Nanobody substitutions against a Burkholderia acyl carrier protein

Target, acyl carrier protein from Burkholderia: MSESLQFKEPIRKRLAELLKDREIGDDDDFFDLGASSLSIVELQVKIEEDLGVTVPTAKLMLAPTLAGWTGLYRAAAVAATAVEK

Starting nanobody, numbered sequentially rather than by an antibody scheme: EVQLLESGGGEVQPGGSLRLSCAASGFTLSSDWASWYRQAPGKQREWVSTISTDGETAYAESVKGRFTISRDNAKNTLYLQMSSLRAEDTAVYYCATWGVIEVGGILLPLDRYWGQGTLVTVKP

Modelled complex:
Amino acid sequence: MSESLQFKEPIRKRLAELLKDREIGDDDDFFDLGASSLSIVELQVKIEEDLGVTVPTAKLMLAPTLAGWTGLYRAAAVAATAVEK
Amino acid sequence: EVQLLESGGGEVQPGGSLRLSCAASGFTLSSDWASWYRQAPGKQREWVSTISTDGETAYAESVKGRFTISRDNAKNTLYLQMSSLRAEDTAVYYCATWGVIEVGGILLPLDRYWGQGTLVTVKP
């Protein structure tokens, strides 16, 4: 029942690929880790392909951490499921 | 020239409150995204809060419910209202702004502009 792992680990995997396997803490800012705006948008595209869920780019850029993105994608997935019903 | 100057730091007892200010000059603060970061001695800098051009806010989990980011457009100043302060909140607090550019209808942040920081110490 690790719903956070359902979203967090796919995000961590793609982020580690971008940052060449650096250790990535939950609250580490992606720009401090060396990401650029373009690389973060490319990351978003890959993650959304992996998860099948979308979040507006503006929201993602507001909270540029692993924990922030995990929460945003989890909330988006819950909202999509609620609308379906 | 773009300048950010933090103030309002100081010593405070646990459970206390402080309001940090970040005066912006050389640009209109409300046209950029603005953020607070903090760095405790010996630790990596961590994100605290961001406010968008539309006034949407986001907070790190460690500060939700205790910290409030706000902006006074007339004074071109960013604020961080901190309450229920704890020892782990001790850090140098930095404000930062993001210059943004619109590319194909998408706002992309460029580089961050940083202030010099203001020290907050929460004493036992």

All structures here are computed, and every binding outcome is inferred from them rather than measured.

1. Is there reason to worry that L108→V in the nanobody harms binding? Prediction: Yes, binding is expected to worsen. L108, in CDR3, only grazes target V41, yet with the shorter, β-branched valine the nanobody has no reliable placement on the target. So light a contact does not readily explain the loss. The starting design is kept.

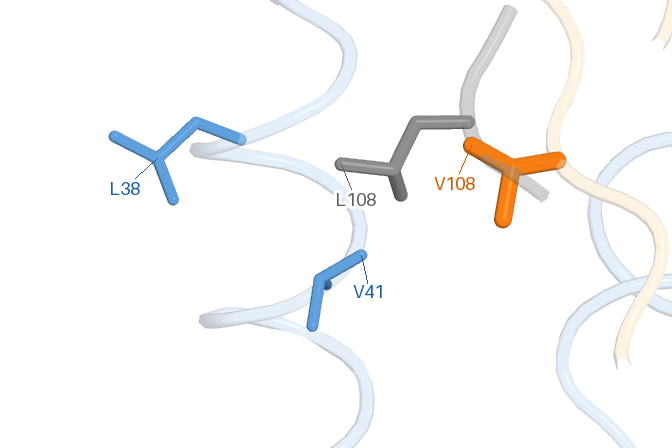
Close-up of L108→V, with the old side chain gray, the new one orange, and target L38 and V41 blue. These views use one predicted model apiece and draw its polar contacts as dashes; a bond that most other predictions lack is treated as absent in the text.

2. With A34→S, T53→P and W98→R, is binding stronger or weaker? Prediction: Weaker. Of the three nanobody residues, only W98 has a steady contact, resting against target F31. The variant settles into no dependable complex, and the effects of its substitutions cannot be separated. The starting design stays.

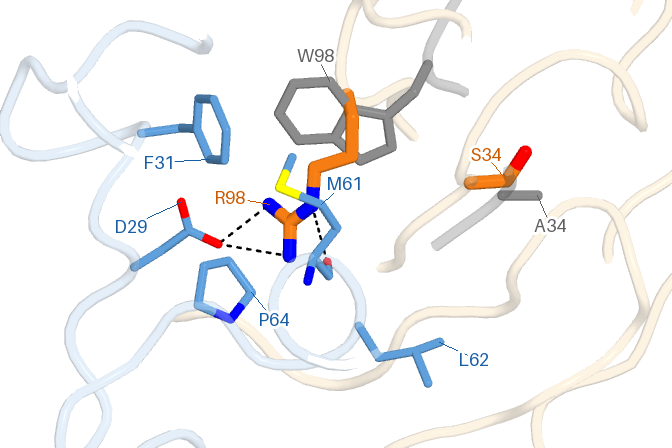
W98→R and A34→S, with target D29, F31, M61, L62 and P64.

3. Do W33→M, S52→F, P109→S and R112→L tighten or loosen the modelled complex? Prediction: They loosen it. Beforehand, nanobody W33 covers target A58, M61 and L62, while nanobody S52 meets target L62. Nanobody P109 lies against target F31 and M61, and nanobody R112 forms salt bridges with target D29 and D32. The variant's position is uncertain. Losing both an aromatic surface and a paired charge is a plausible cause, and the design is dropped.

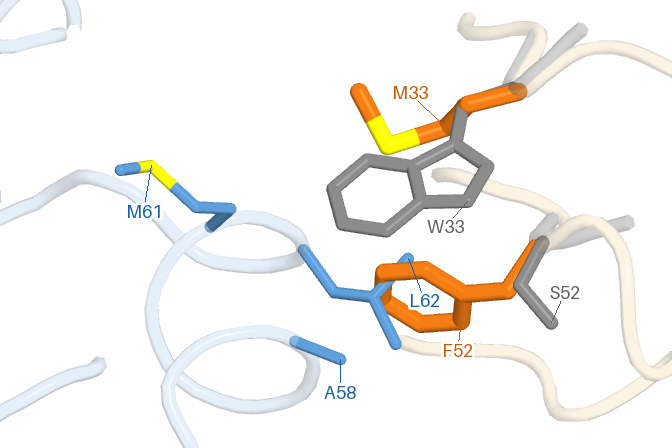
W33→M and S52→F, overlaid on the earlier design's pose, with target A58, M61 and L62.

4. Does binding drop when the nanobody takes D32→Y, T53→P, G99→P and P109→L? Prediction: Yes, it drops. Only P109 has steady contacts beforehand, including a backbone hydrogen bond to target S37, and no clear binding mode emerges afterward. Adding or removing prolines may reshape the loops, though no single substitution can be blamed. The starting design stands.

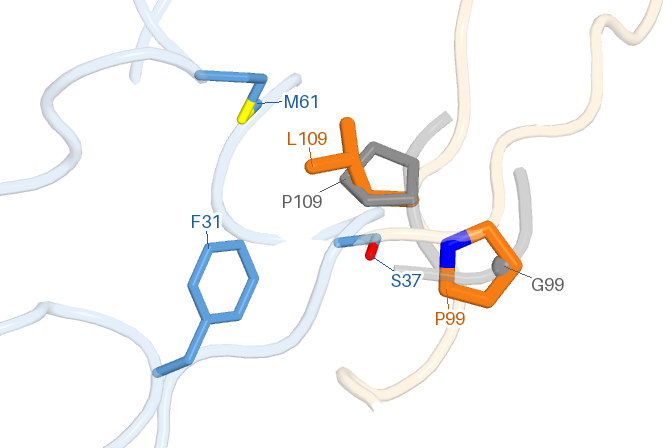
P109→L and G99→P, with target F31, S37 and M61.

5. Should E56→S, W98→R, P109→F and L110→P raise concern about binding? Prediction: Yes, binding is expected to weaken. Nanobody W98 and P109 both touch target F31. Nanobody E56 only brushes target K59 and L62, as nanobody L110 does target S37. The variant cannot be placed with confidence, so its contacts offer no explanation. The starting design remains the best design so far.

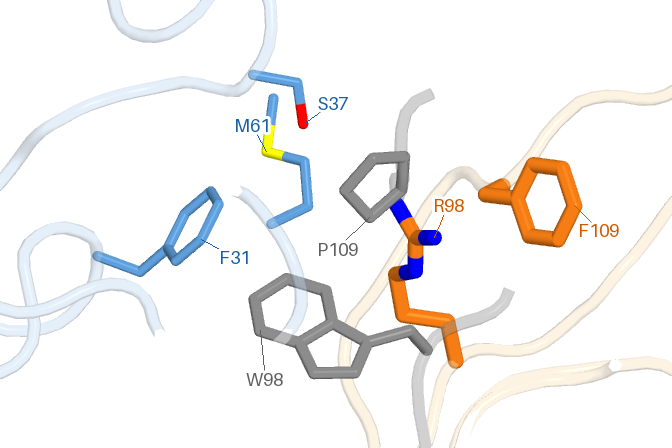
P109→F and W98→R, overlaid on the earlier design's pose, with target F31, S37 and M61.

6. Which word fits binding after W98→K, I106→G and P109→L, stronger or weaker? Prediction: Weaker. All three CDR3 residues start in contact with the target, I106 against target T57, and the variant has no well-defined interface. Glycine removes a hydrophobic side chain and adds flexibility, which may contribute. None of these substitutions is kept.

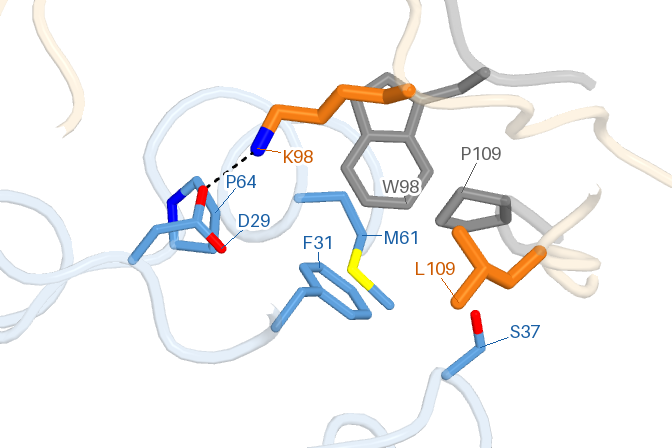
P109→L and W98→K, with target D29, F31, S37, M61 and P64.

7. In the model, do S52→N, W98→R, E102→S and P109→F tighten or loosen the complex? Prediction: They tighten it. Nanobody N52 and R98 keep their predecessors' contacts with target L62 and F31, respectively, and position 102 still has no steady partner. Nanobody F109 gives up target F31 but retains target M61 and the backbone hydrogen bond to target S37. Elsewhere, nanobody W47 gains a backbone-to-backbone hydrogen bond with target D27, and nanobody L107 meets target A58, suggesting a better overall seating. W98→R and P109→F also appear in design 5, so the accompanying substitutions evidently matter. All four are carried forward in the best design so far.

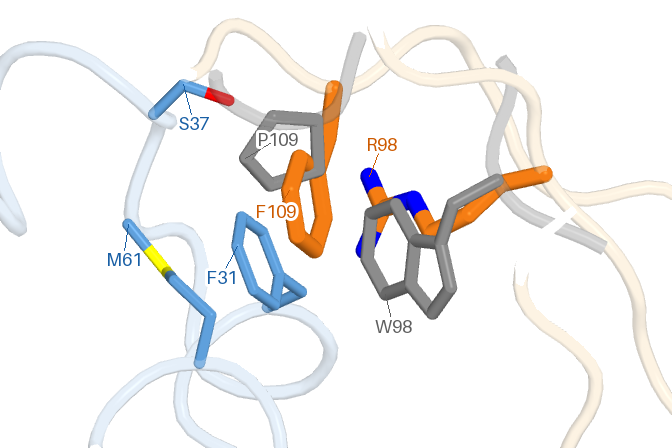
P109→F and W98→R, with target F31, S37 and M61.

8. Consider E56→R, T57→V, L108→I and R112→K in the nanobody: does binding fall? Prediction: Yes, sharply. The first three positions only skim the target, whereas R112 pairs with target D29 and D32. No trustworthy complex results. Lysine keeps the charge but may span two carboxylates less well than arginine's broad guanidinium group, although this design does not isolate that effect. Design 7 is retained.

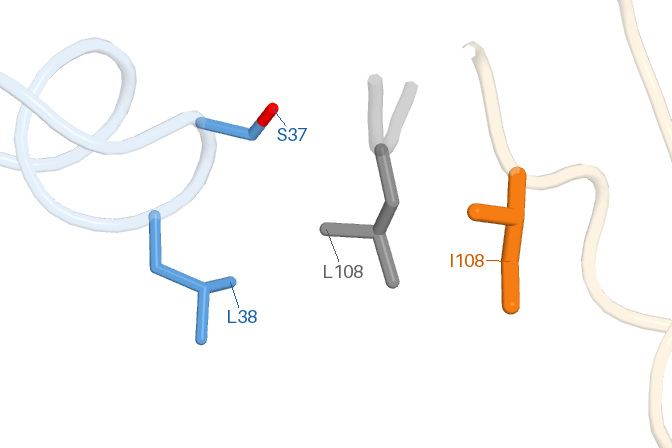
L108→I, overlaid on the earlier design's pose, with target S37 and L38.

9. Are N52→L, A58→V, L108→I and R112→K in the nanobody a threat to binding? Prediction: Yes, binding is expected to be far worse. Nanobody N52 and A58 both border target L62, where bulkier side chains might not fit. L108→I and R112→K recur from design 8 and are equally open to suspicion. The variant's placement is too doubtful to decide among them, and design 7 stays.

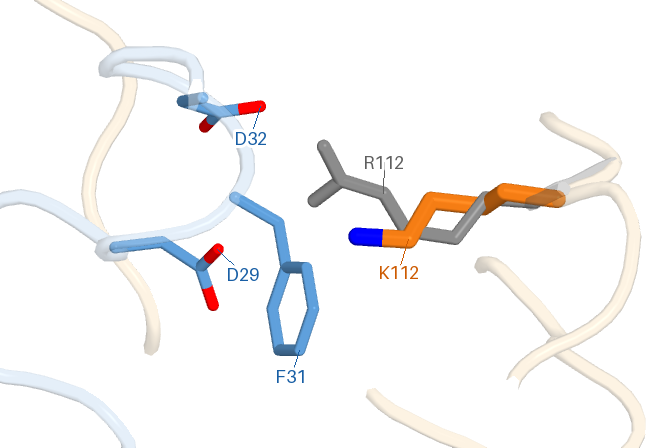
R112→K, overlaid on the earlier design's pose, with target D29, F31 and D32.

10. Is binding stronger or weaker with W33→R? Prediction: Much weaker. This CDR1 tryptophan spreads over the nonpolar patch of target A58, M61 and L62, and with arginine no convincing interface forms. A flexible, charged side chain is probably a poor replacement for a broad ring here. As the only substitution, it accounts for the loss, and it is discarded.

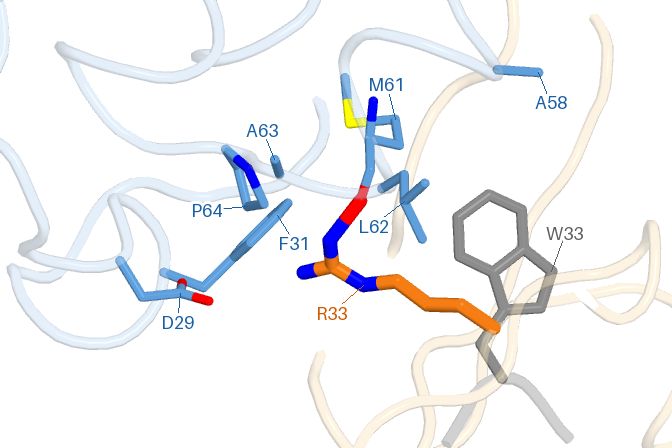
W33→R, with target residues including A58, M61 and L62.

11. Does D32→Q in the nanobody tighten or loosen the computed complex? Prediction: It tightens it greatly. Neither aspartate nor glutamine at this CDR1 position makes a steady target contact, so the contacts do not explain the gain. Removing a negative charge might suit the acidic target site or alter the loop's shape. Q32 is carried forward in the best design so far.

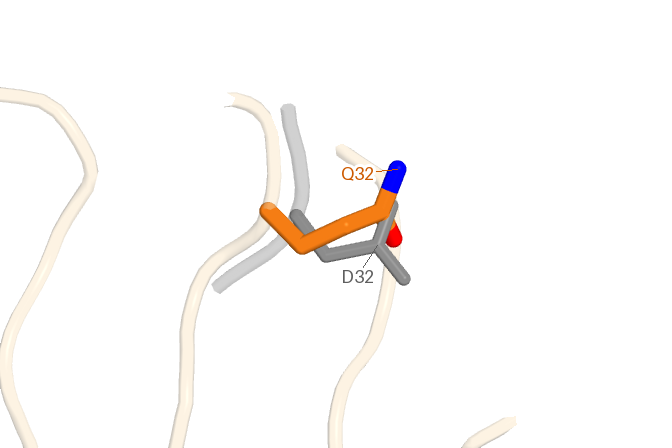
Nanobody D32→Q, with no target residue near enough to be drawn.

12. Take L108→G, F109→Y and L110→P: does binding decline? Prediction: Yes, steeply. Nanobody F109 rests on target M61 and hydrogen-bonds through its backbone to target S37, while the flanking leucines make little or no steady contact. The variant lacks a reliable bound arrangement. Glycine and proline may distort this backbone, or tyrosine's hydroxyl may be poorly accommodated. Design 11 is kept.

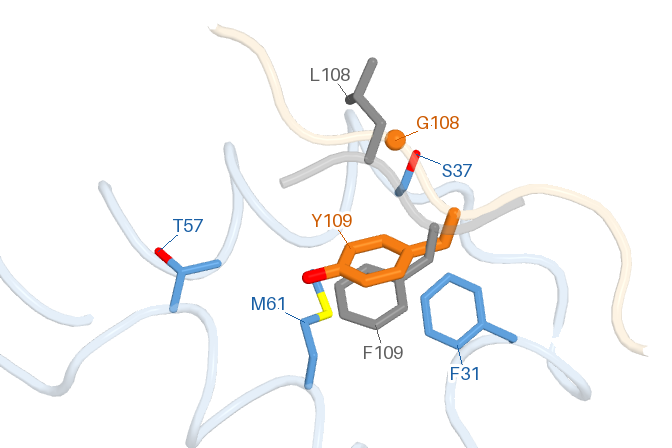
F109→Y and L108→G, with target F31, S37, T57 and M61.

13. Is R112→Y cause for concern about binding? Prediction: Yes, binding is expected to worsen greatly. The nanobody's arginine forms salt bridges with target D29 and D32, whereas tyrosine makes only glancing contact with target D29. A neutral ring cannot balance those carboxylates, which likely explains the loss. R112 stays.

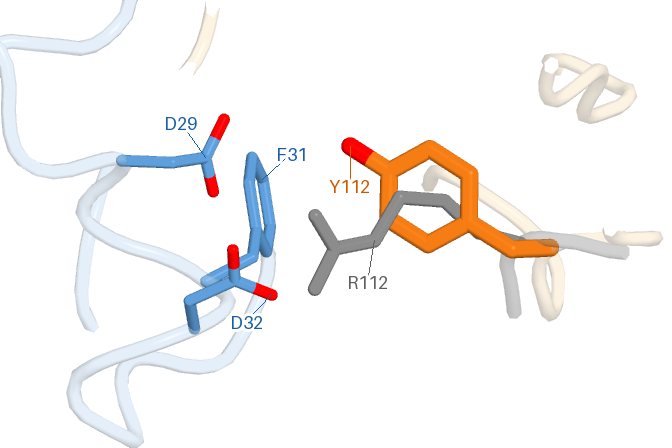
R112→Y, with target D29, F31 and D32.

14. Stronger or weaker: how is binding after R98→V, F109→N and R112→K? Prediction: Far weaker. These CDR3 positions meet target F31, M61 and the D29/D32 pair, respectively, and the variant finds no definite position. Shorter side chains at 98 and 109 may lose packing, and lysine again replaces R112, but their shares are unknown. Design 11 stands.

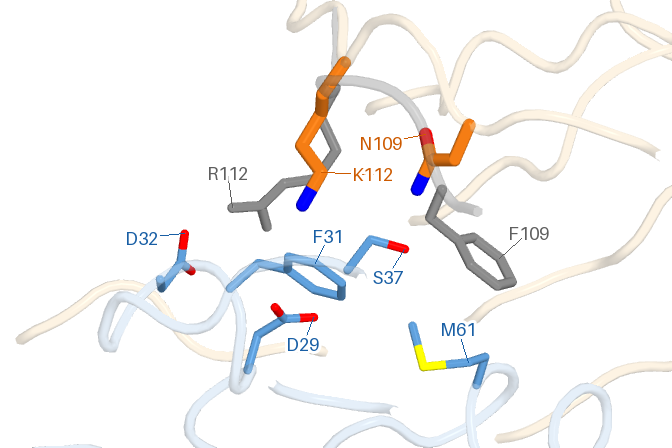
F109→N and R112→K, overlaid on the earlier design's pose, with target D29, F31, D32, S37 and M61.

15. Do T53→P, D54→S and S102→E make the modelled complex tighter or looser? Prediction: Tighter. None of these positions steadily touches the target, before or after. Elsewhere, nanobody E56 gains packing against target L62, and nanobody I106 against target V41, so the benefit may come indirectly through loop shape. No one substitution can take the credit. All three, including the return to E102, are carried forward in the best design so far.

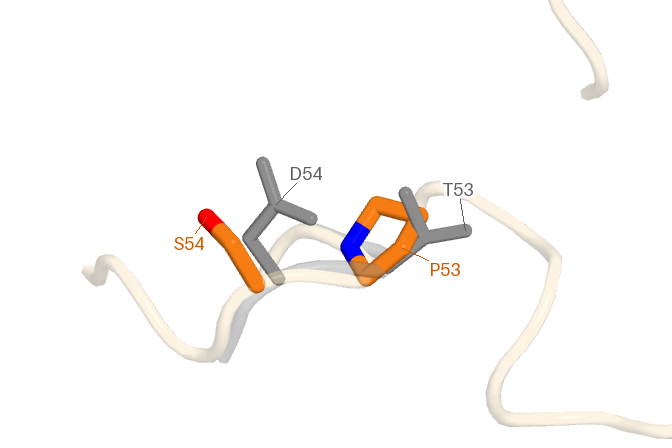
T53→P and D54→S, with no target residue near enough to be drawn.

16. Judge W33→L, R98→Y and R112→K together: does binding drop? Prediction: Yes, by a wide margin. Nanobody W33 covers the target's nonpolar patch, R98 and R112 both lean on target F31, and R112 also holds its salt bridges. No credible complex remains. Designs 10 and 13 make positions 33 and 112 likely contributors, though they test different replacements. Design 15 is retained.

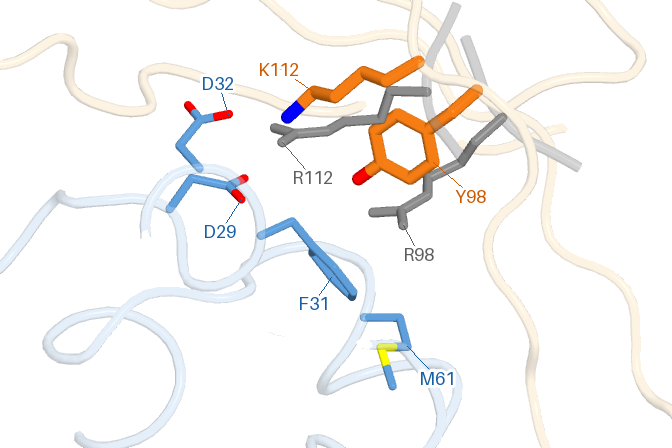
R112→K and R98→Y, with target D29, F31, D32 and M61.

17. Should one worry about binding with N52→S, E56→S, L110→P and D111→E? Prediction: Yes, it is expected to be much worse. Nanobody N52 and E56 touch target L62, and E56 also forms a salt bridge with target K59, which serine cannot make. Positions 110 and 111 have little or no steady contact. The variant's interface is unresolved. The lost charge pair may matter, as may L110→P, shared with designs 5 and 12. Design 15 stays.

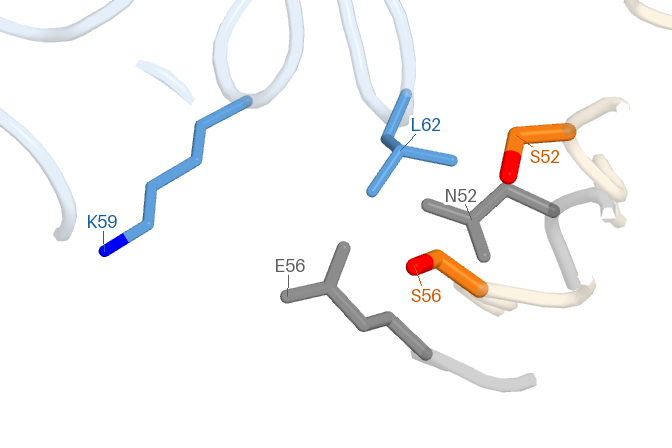
E56→S and N52→S, with target K59 and L62.

18. Does R112→E give stronger or weaker binding? Prediction: Far weaker. The nanobody's arginine pairs with target D29 and D32 and lies against target F31, while the glutamate variant has no dependable placement. Reversing the charge probably turns attraction into repulsion, consistent with the loss on neutralizing it in design 13. The substitution is dropped.

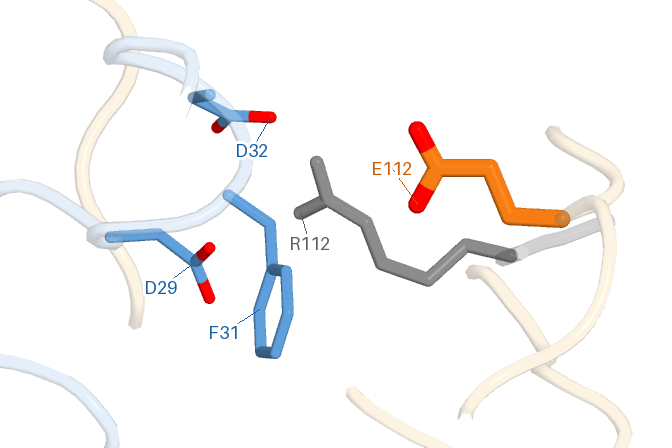
R112→E, with target D29, F31 and D32.

The best design overall is design 15, which differs from the start by D32→Q, S52→N, T53→P, D54→S, W98→R and P109→F. Its interface is confidently modelled, and it is predicted to bind far better than the starting nanobody.

Final sequence: EVQLLESGGGEVQPGGSLRLSCAASGFTLSSQWASWYRQAPGKQREWVSTINPSGETAYAESVKGRFTISRDNAKNTLYLQMSSLRAEDTAVYYCATRGVIEVGGILLFLDRYWGQGTLVTVKP

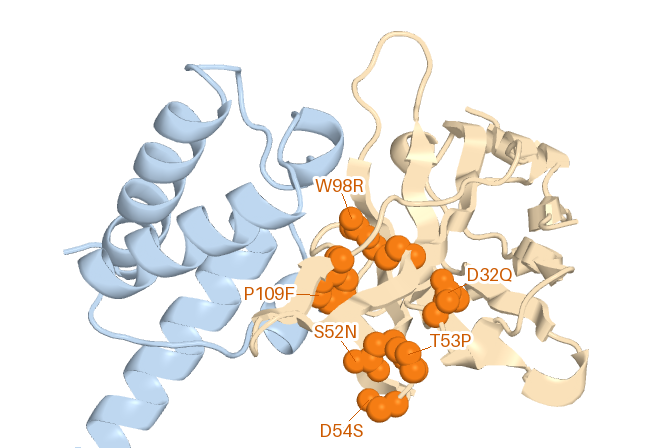
The whole final complex, with the target pale blue, the nanobody pale orange, and side chains that differ from the start as orange spheres.

The predictions favor a binder that covers the target's nonpolar patch and answers its aspartates with positive charge. Single substitutions give the clearest support to tryptophan at nanobody position 33, over target A58, M61 and L62, and arginine at 112, against target D29 and D32. They also favor leucine over valine at 108 and glutamine over aspartate at nanobody position 32.

Other preferences rest on combined substitutions: nanobody R98 against target F31, F109 against target M61 with its backbone bonded to target S37, N52 beside target L62, and an acidic E56 paired with target K59. Nanobody Y37, R45, W47 and T50 add modelled polar contacts with target D29, D32, D27 and the L62 backbone, respectively, but no design varies them.

The predictions argue against arginine at 33 and against neutralizing or reversing the charge at 112. Lysine at 112 and proline at 110 also deserve caution: every design carrying either is predicted to bind worse, although neither is tested alone.